Target, the cold-shock protein of Streptomyces albidoflavus: MLKTGKILRFDEVRGYGFIVPNEGGEDVFMHANDLVDEKYLYQSGREVEFFEEMGEKGPKASQIRLVYRSSPRRSTPAVGFSSGGGGGAARGGAV

Starting minibinder: SNYSKKEIYGFAADIIAALVKGESAAKIMATPRFVEEVDNMDAREQGTLLDYMQELADGIDFGKFSKEQREAFERNKAEVDAAIVAAMARP

This is the structural model for those sequences.
Amino acid sequence: MLKTGKILRFDEVRGYGFIVPNEGGEDVFMHANDLVDEKYLYQSGREVEFFEEMGEKGPKASQIRLVYRSSPRRSTPAVGFSSGGGGGAARGGAV
Amino acid sequence: SNYSKKEIYGFAADIIAALVKGESAAKIMATPRFVEEVDNMDAREQGTLLDYMQELADGIDFGKFSKEQREAFERNKAEVDAAIVAAMARP
């Protein structure tokens, strides 16, 4: 029910996007009307918390809230994060 | 349903071509092809359609267009975009 994931992309002008769920499964549709925060904050790669439902066109998210958390570095401080995350996120148009 | 990238791109190209010729969003959206194809797509395929339509629109050389023609294209494309997003959002 309540899930987390990363925004694959969000088109602020057209008011839609997709979330890649952290627990796996299909990408989840997101609509601008289901955002709790202001649209411009929902950028690719941001982590969100949401409820998932099944809609006519596939899984969809509601009550989409940005997650703001400081993740501790791993216990190996000699190897720090030096690059942004990127995922093998599914692109639109995949069959 | 299961649309290939090639099929979605071809559909996007046909929509953009119609808009370039000056066809209204209302006329395009009333065609049986538009109604059937969009209805058969799932949300991921519809998102891909929107992406390809935008890619094609971004590549148009508007230098040959009057201001009025460019504004009509943008207005009508926005209407088509909105109809597709509405289909994606159906409960």
């Amino acid at each position: 029910m309540l899930k987390t994931g990363k925004i694959l992309r969000f088109d602020e002008v057209r008011g839609y996007g997709f979330i890649v769920p952290n627990e796996g499964g299909e990408d989840v549709f997101m609509h601008a009307n289901d955002l709790v925060d202001e649209k411009y904050l929902y950028q690719s790669g941001r982590e969100v918390e949401f409820f998932e439902e099944m809609g006519e066109k596939g899984p969809k998210a509601s009550q989409i809230r940005l997650v703001y958390r400081s993740s501790p570095r791993r216990s190996t401080p000699a190897v720090g994060f030096s690059s942004g995350g990127g995922g093998g996120a599914a692109r639109g148009g995949a069959v | 349903s299961n649309y290939s990238k090639k099929e979605i791109y071809g559909f996007a190209a046909d929509i953009i071509a119609a808009l370039v010729k000056g066809e209204s969003a209302a006329k395009i959206m009333a065609t049986p092809r538009f109604v059937e194809e969009v209805d058969n797509m799932d949300a991921r395929e519809q998102g891909t359609l929107l992406d390809y339509m935008q890619e094609l629109a971004d590549g148009i050389d508007f230098g040959k267009f009057s201001k009025e023609q460019r504004e009509a294209f943008e207005r009508n494309k926005a209407e088509v975009d909105a109809a597709i997003v509405a289909a994606m959002a159906r409960p």

All structures and binding outcomes here were predicted by computer, and none was measured.

## Candidate 1: Arg44Tyr

When the binder took on Arg44Tyr, its predicted engagement with the target was greatly impaired relative to the parent (the best design so far, here the starting sequence). Arg44, in helix 4, had lain against target Phe18 and formed a salt bridge with target Asp27. Tyrosine only grazed both, suggesting that a neutral ring could not stand in for a long, flexible, positive side chain. The replacement was dropped.

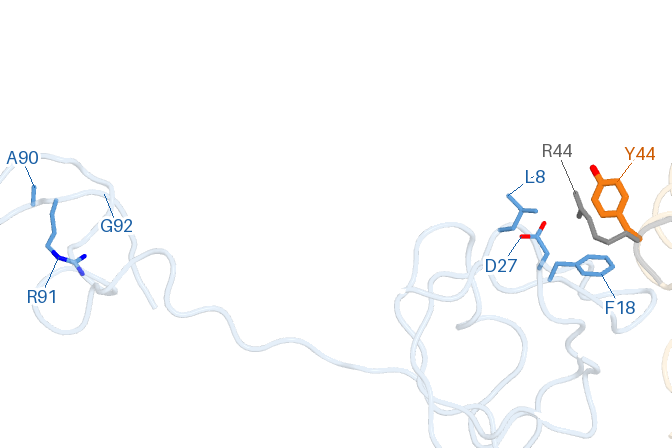
Arg44Tyr, with the old side chain in gray, the new one in orange and target residues, including Leu8, Phe18 and Asp27, in blue. Here and below, any dashes link polar atoms that lie close in one sampled model; the discussion ignores those that don't recur across predictions.

## Candidate 2: Pro91Lys

Between the parent and the Pro91Lys candidate, the better predicted binder was the parent, which stayed. The binder's last residue, Pro91, had shared a backbone hydrogen bond with target Glu56. Lysine rested against Glu56 but lost that bond and formed no salt bridge. A new backbone hydrogen bond from binder Val38 to target Lys57 apparently did not compensate.

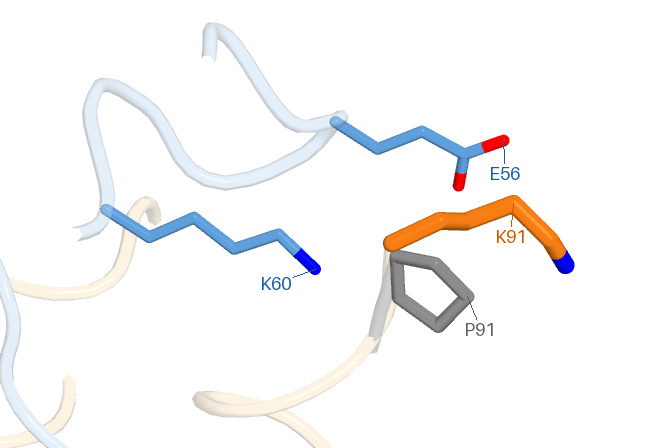
Pro91Lys beside target Glu56 and Lys60.

## Candidate 3: Ala18Gly/Glu37Met/Gly47Ala

The predicted outcome of Ala18Gly/Glu37Met/Gly47Ala was improved engagement, and this candidate became the parent. Binder positions 18 (helix 1) and 37 (helix 3) had no lasting target contact before or after. In helix 4, Gly47 had only brushed target Tyr16 and Phe18, whereas alanine settled against Phe18. Elsewhere, binder Val38 gained a backbone hydrogen bond to target Lys57, and binder Asp51 lost its hydrogen bond to target Tyr16. Alanine adds a nonpolar methyl group and suits a helix better than glycine, making Gly47Ala a plausible contributor, but none of the three was tested alone.

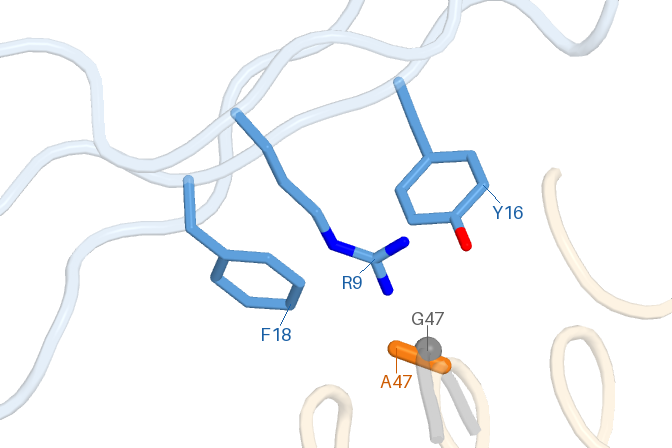
Gly47Ala with target Arg9, Tyr16 and Phe18.

## Candidate 4: Met29Gln

With Met29Gln, the binder's computed engagement was enhanced, and the replacement was carried forward. Neither methionine nor the more polar glutamine made a persistent target contact from this position in helix 2, so the contacts did not explain the gain.

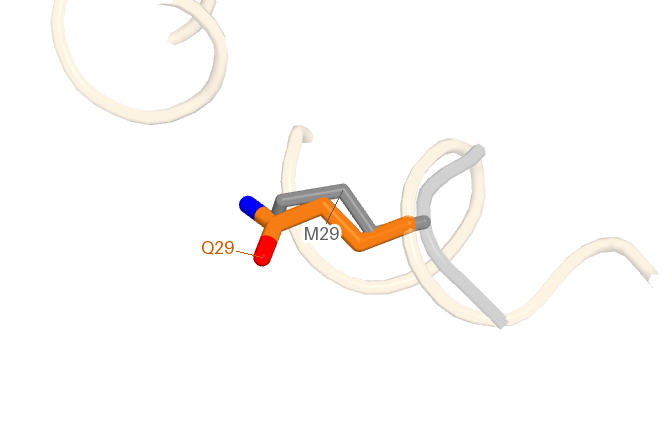
Met29Gln, with no target residue near enough to draw.

## Candidate 5: Val38Tyr/Ala47Arg/Asp81Gly

Of the parent and the Val38Tyr/Ala47Arg/Asp81Gly candidate, the parent was by far the better predicted binder and was kept. In the parent, Val38 in helix 3 made a backbone hydrogen bond to target Lys57, Ala47 sat against target Tyr16 and Phe18, and Asp81 in helix 5 formed a salt bridge with target Arg14. The candidate could not be placed reliably on the target. Arginine may have crowded the aromatic rings, and glycine could not supply the salt bridge, but the three effects were not separated.

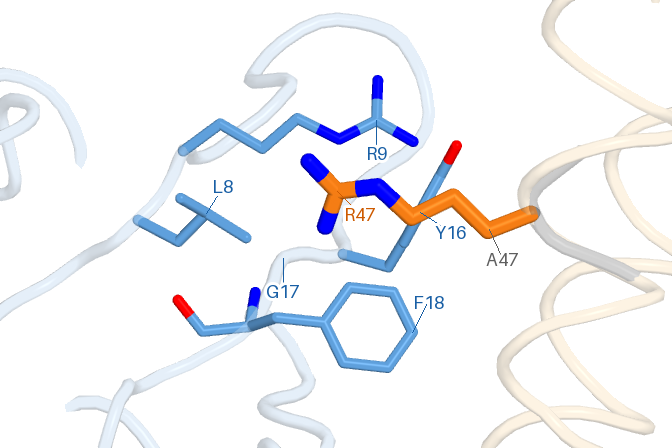
Ala47Arg, with the candidate laid onto the parent's pose, near target Arg9, Tyr16 and Phe18.

## Candidate 6: Arg44Val/Lys77Arg/Ala89Val

The modelled result of Arg44Val/Lys77Arg/Ala89Val was a large loss of engagement, and all three were discarded. Val44 still touched target Phe18, and Arg77 kept a positive charge close to target Arg14. In helix 5, Ala89 had touched target Phe29 and made a backbone hydrogen bond to target Lys60. Valine contacted target Phe29 and His31 without that bond, and neighbouring binder Met88 came off Phe18. The branched side chain may have shifted the end of the helix, though the other replacements could also have mattered.

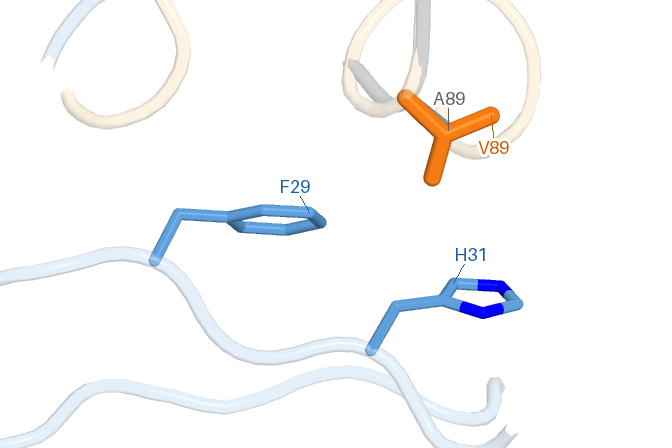
Ala89Val by target Phe29 and His31, with the parent laid onto the candidate's pose.

## Candidate 7: Arg90Tyr

Once the binder carried Arg90Tyr, its expected engagement was impaired, so the parent stood. Arg90, in the binder's tail, had held target Glu56 through packing, a salt bridge and a backbone hydrogen bond, despite the like charge of nearby target Lys57. Tyrosine exchanged these for a hydrogen bond to target Asn33. Binder Pro91 now leaned on Glu56 and Lys57 but lost its own backbone bond to Glu56, while binder Ala43 and Met88 lost their packing against target Lys57 and Phe18, respectively. Arginine thus seemed to anchor the tail.

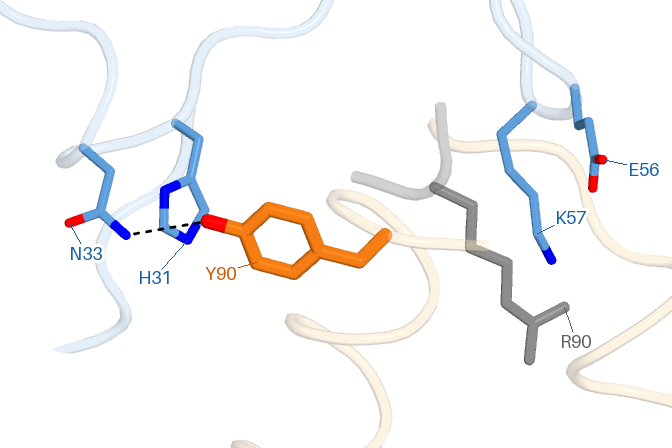
Arg90Tyr among target His31, Asn33, Glu56 and Lys57.

## Candidate 8: Arg44Tyr

Between the current parent and its Arg44Tyr variant, the predictions favored the parent, which remained. This time Arg44 lay against target Phe18 without a salt bridge to target Asp27. Tyrosine again made only glancing contact with Phe18, and binder Ala43 lost its packing against target Lys57. The salt bridge was therefore probably not the whole of arginine's advantage, and its fit against the ring may have counted too.

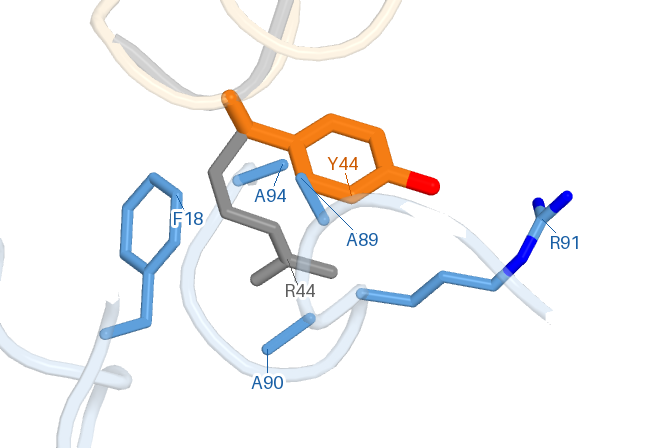
Arg44Tyr near target Phe18, Ala90 and Arg91, with the parent laid onto the candidate's pose.

## Candidate 9: Asp39Asn/Met88Tyr/Ala89Ile

The outcome of Asp39Asn/Met88Tyr/Ala89Ile was a large loss in predicted binding, and the candidate was set aside. The parent's Met88 had spanned target Tyr16, Phe18 and Phe29, with Ala89 also against Phe29. Binder Asp39 and Ala89 had made backbone hydrogen bonds to target Lys57 and Lys60, respectively. No dependable bound arrangement emerged for the candidate. A rigid ring and a branched neighbour may have fitted the aromatic surface less well than flexible methionine and small alanine, although no single replacement could be blamed.

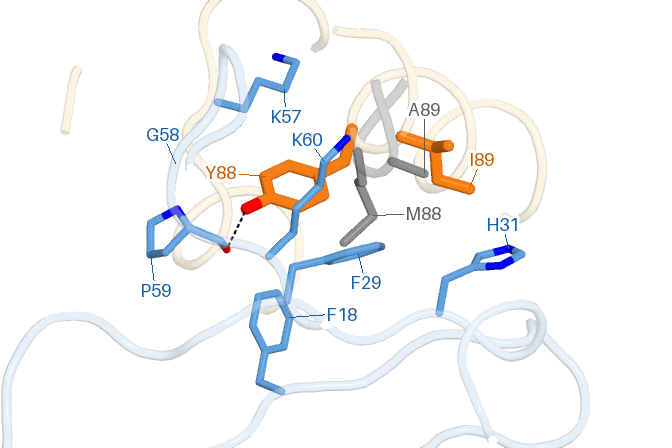
Met88Tyr/Ala89Ile with target residues including Phe18, Phe29, His31, Lys57 and Lys60.

## Candidate 10: Val85Tyr

When the binder took on Val85Tyr, its modelled engagement was severely impaired, and the parent was retained. Val85 in helix 5 had rested on target Tyr16. With tyrosine there, the binder's position on the target became uncertain. Since this was the only replacement, a likely reading was that the site had room for a compact nonpolar group but not for a large ring.

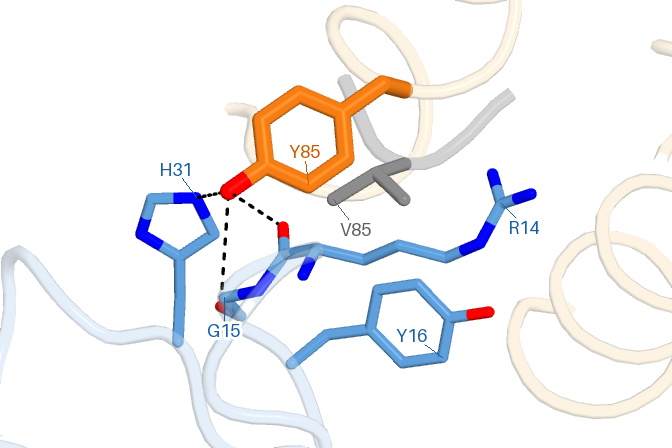
Val85Tyr with target Arg14, Gly15, Tyr16 and His31.

## Candidate 11: Met41Ala/Gln54Asp/Ala87Lys

Of the parent and the Met41Ala/Gln54Asp/Ala87Lys candidate, the one expected to bind better was the parent, so nothing was adopted. Binder loop position 41 kept its backbone hydrogen bond to target Lys57, and position 87 still hardly reached that lysine. In helix 4, the hydrogen bond from Gln54 to target Arg14 became a salt bridge from aspartate. Meanwhile, binder Arg90 lost its packing and backbone bond with target Glu56, which may have outweighed the new charge pair.

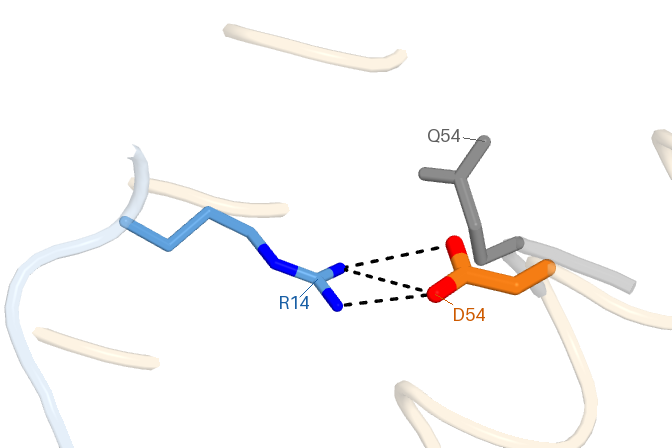
Gln54Asp next to target Arg14.

## Candidate 12: Ala47Ser

The computed outcome of Ala47Ser was essentially no change in engagement, and the parent kept alanine. Serine maintained the contacts with target Tyr16 and Phe18 and added hydrogen bonds to target Arg9 and Tyr16. Those bonds may only have repaid the cost of taking a hydroxyl out of water. Either small side chain appeared to fit.

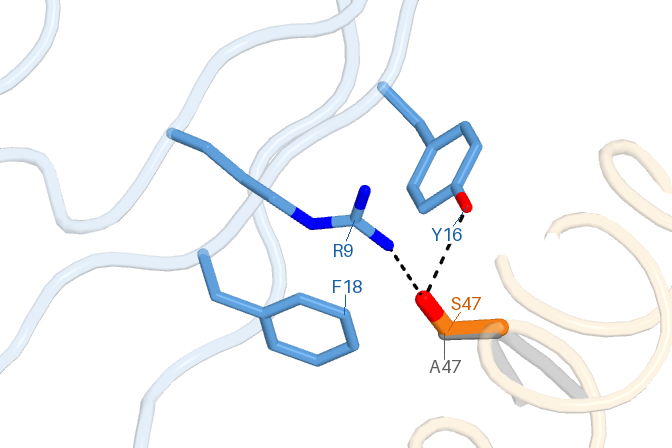
Ala47Ser with target Arg9, Tyr16 and Phe18.

## Candidate 13: Gln46Leu

With Gln46Leu, predicted engagement was enhanced, and the candidate became the new parent. Gln46 in helix 4 had scarcely touched target Lys57, whereas leucine lay against it. Lysine carries a long hydrocarbon stem beneath its charged tip, and leucine probably gave that stem a nonpolar partner, complementing the hydrogen bonds that the binder's backbone already made to the same residue.

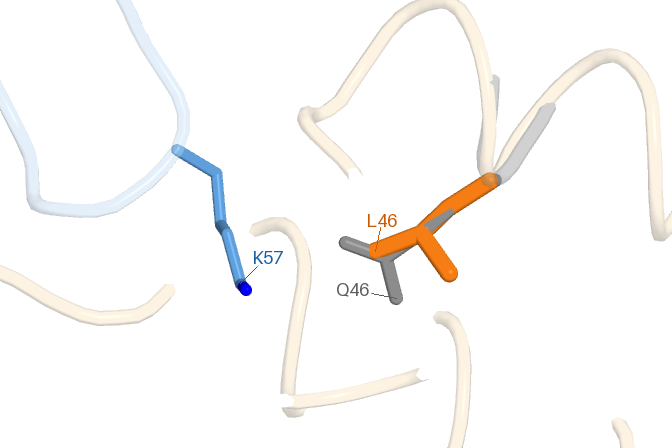
Gln46Leu beside target Lys57.

## Candidate 14: Lys6Glu

Between the parent and the Lys6Glu candidate, neither was clearly the better predicted binder, and Lys6 stayed. This position in helix 1 had no sustained contact with the target in either form, consistent with a charge reversal making little difference.

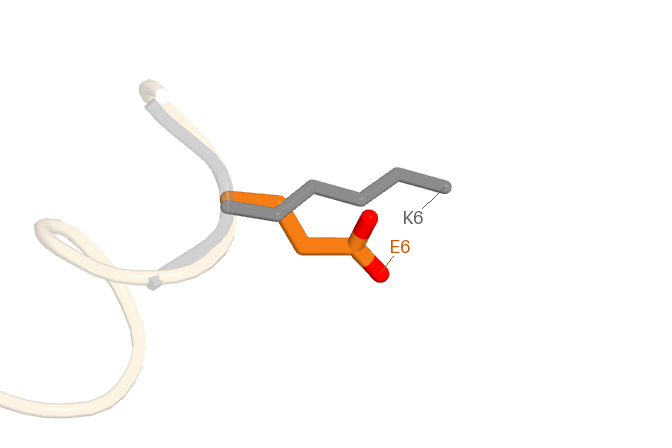
Lys6Glu, with no target residue close enough to show.

## Candidate 15: Leu50Glu/Val85Ala/Arg90Gln

The result of Leu50Glu/Val85Ala/Arg90Gln was a large loss of computed engagement, and the parent remained. Leu50 in helix 4 had lain against target Tyr16. Glutamate instead hydrogen-bonded to it and met target Arg14 through packing and a backbone hydrogen bond. Ala85 still touched Tyr16, but Gln90 gave up arginine's hold on target Glu56 and only skimmed the surface.

Other binder contacts shifted too. Asp51 gained a salt bridge with target Arg14, while Gln54 lost its hydrogen bond to it, Asp81 its packing and Lys77 its like-charge approach. Ala43 gained contact with target Phe29. Losing both a nonpolar contact and the tail's anchor may have cost more than the new bonds returned, but the contributions were not isolated.

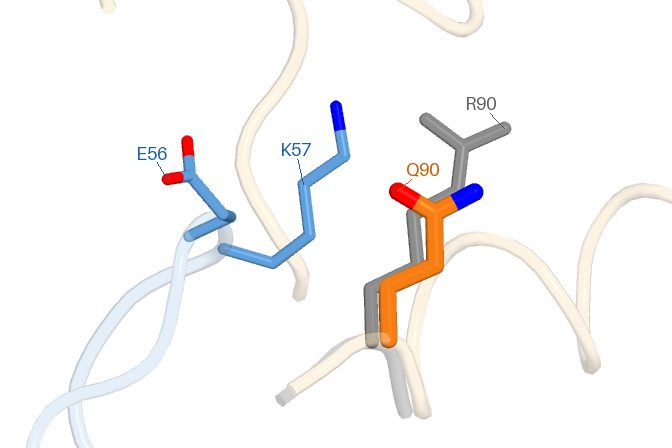
Arg90Gln near target Glu56 and Lys57.

## Candidate 16: Ala43Ser

When the binder took on Ala43Ser, its expected engagement was preserved, and the parent was left as it was. Ala43 in helix 4 had touched target Phe18 and Lys57 and shared a backbone hydrogen bond with the lysine. Serine kept that bond and the Phe18 contact, trading the packing against Lys57 for a further hydrogen bond to its backbone. The exchange appeared roughly even.

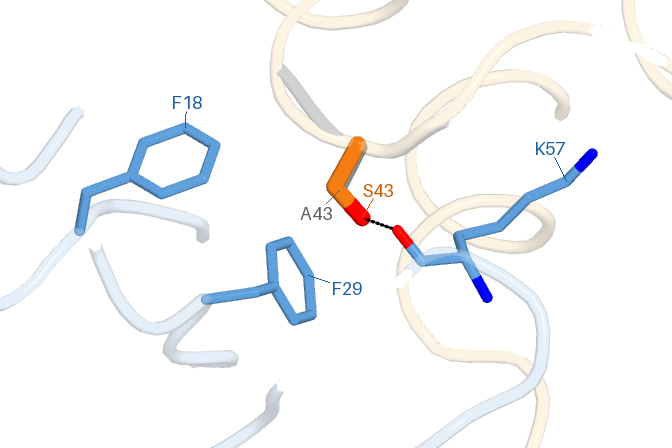
Ala43Ser with target Phe18, Phe29 and Lys57.

## Candidate 17: Phe11Leu/Met53Leu/Ala78Glu

Of the parent and the Phe11Leu/Met53Leu/Ala78Glu candidate, neither was predicted to bind appreciably better, so the parent continued. The three positions, in helices 1, 4 and 5, made no consistent target contact before or after, and the replacements were tolerated as a set.

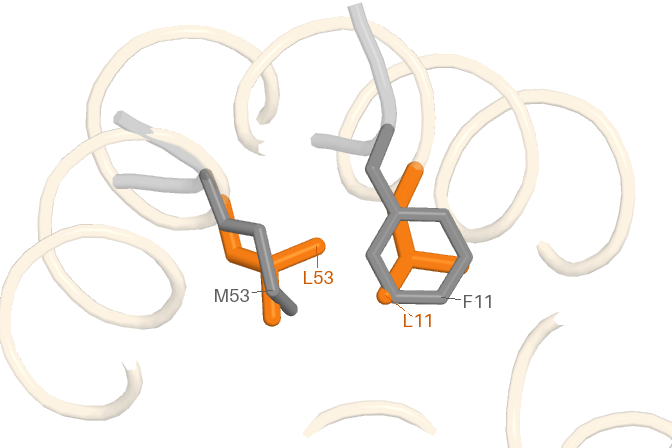
Phe11Leu/Met53Leu, with no target residue within drawing range.

## Candidate 18: Leu46Ile

The outcome of Leu46Ile was a large loss in modelled binding, and leucine was kept. Isoleucine still lay against target Lys57, but binder Ala43 lost its packing against that lysine, and binder Met88 lost contact with target Phe18. The two side chains are isomers, so shape was the likely cause. Isoleucine branches closer to the backbone, which may have disturbed how the surrounding residues sat on the target.

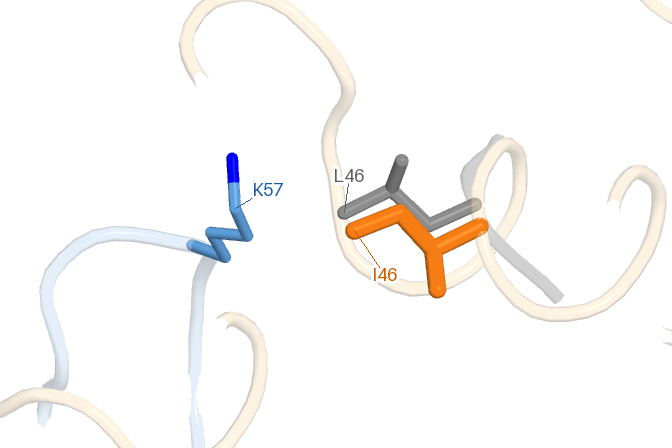
Leu46Ile beside target Lys57.

## Candidate 19: Asp39Glu

With Asp39Glu, the binder's predicted engagement was preserved, and the replacement was not taken up. Both residues made a backbone hydrogen bond from helix 3 to target Lys57. The longer glutamate brought its negative charge near target Glu56 at no evident cost, perhaps because the useful contact here came from the main chain.

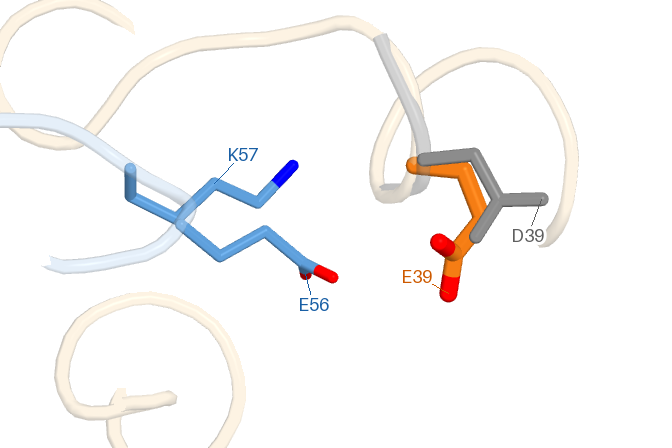
Asp39Glu near target Glu56 and Lys57.

## The final design

Candidate 13 was the best overall. It carried Ala18Gly/Met29Gln/Glu37Met/Gln46Leu/Gly47Ala and was predicted to bind far better than the starting design, with a confidently modelled interface.

Final sequence: SNYSKKEIYGFAADIIAGLVKGESAAKIQATPRFVEMVDNMDARELATLLDYMQELADGIDFGKFSKEQREAFERNKAEVDAAIVAAMARP

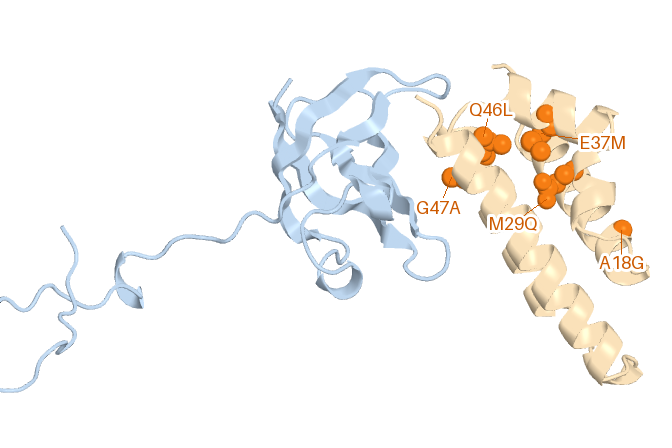
The whole final complex, with the target in pale blue, the binder in pale orange and the side chains that differ from the start as orange spheres.

## What this target wants from a binder

The predictions favored close, mostly nonpolar cover of target Tyr16, Phe18 and Phe29 by binder helices 4 and 5. That meant small residues at 43 and 47, where alanine and serine did about equally well, and compact valine at 85. Leu50, flexible Met88 and small Ala89 completed the cover, though these were only ever replaced in combinations.

At target Glu56 and Lys57, the favored design made backbone hydrogen bonds from binder positions 38, 39, 41, 43, 90 and 91, set Leu46 against the lysine and paired Arg90 with the glutamate. Binder Arg44 combined contact with target Phe18 and a salt bridge to target Asp27. Binder Asp51 and Asp81 met target Arg9 and Arg14 with opposite charges, and binder Gln54 hydrogen-bonded to Arg14.

The predictions argued against tyrosine at binder positions 44, 85 and 90, isoleucine at 46 and lysine at 91. Less certainly, they disfavored bulkier residues at 47, 88 and 89 and a negative charge at 50. Extra hydrogen bonds did not by themselves improve predicted binding, so the safer course was to preserve the side-chain fit and the backbone bonds already in place.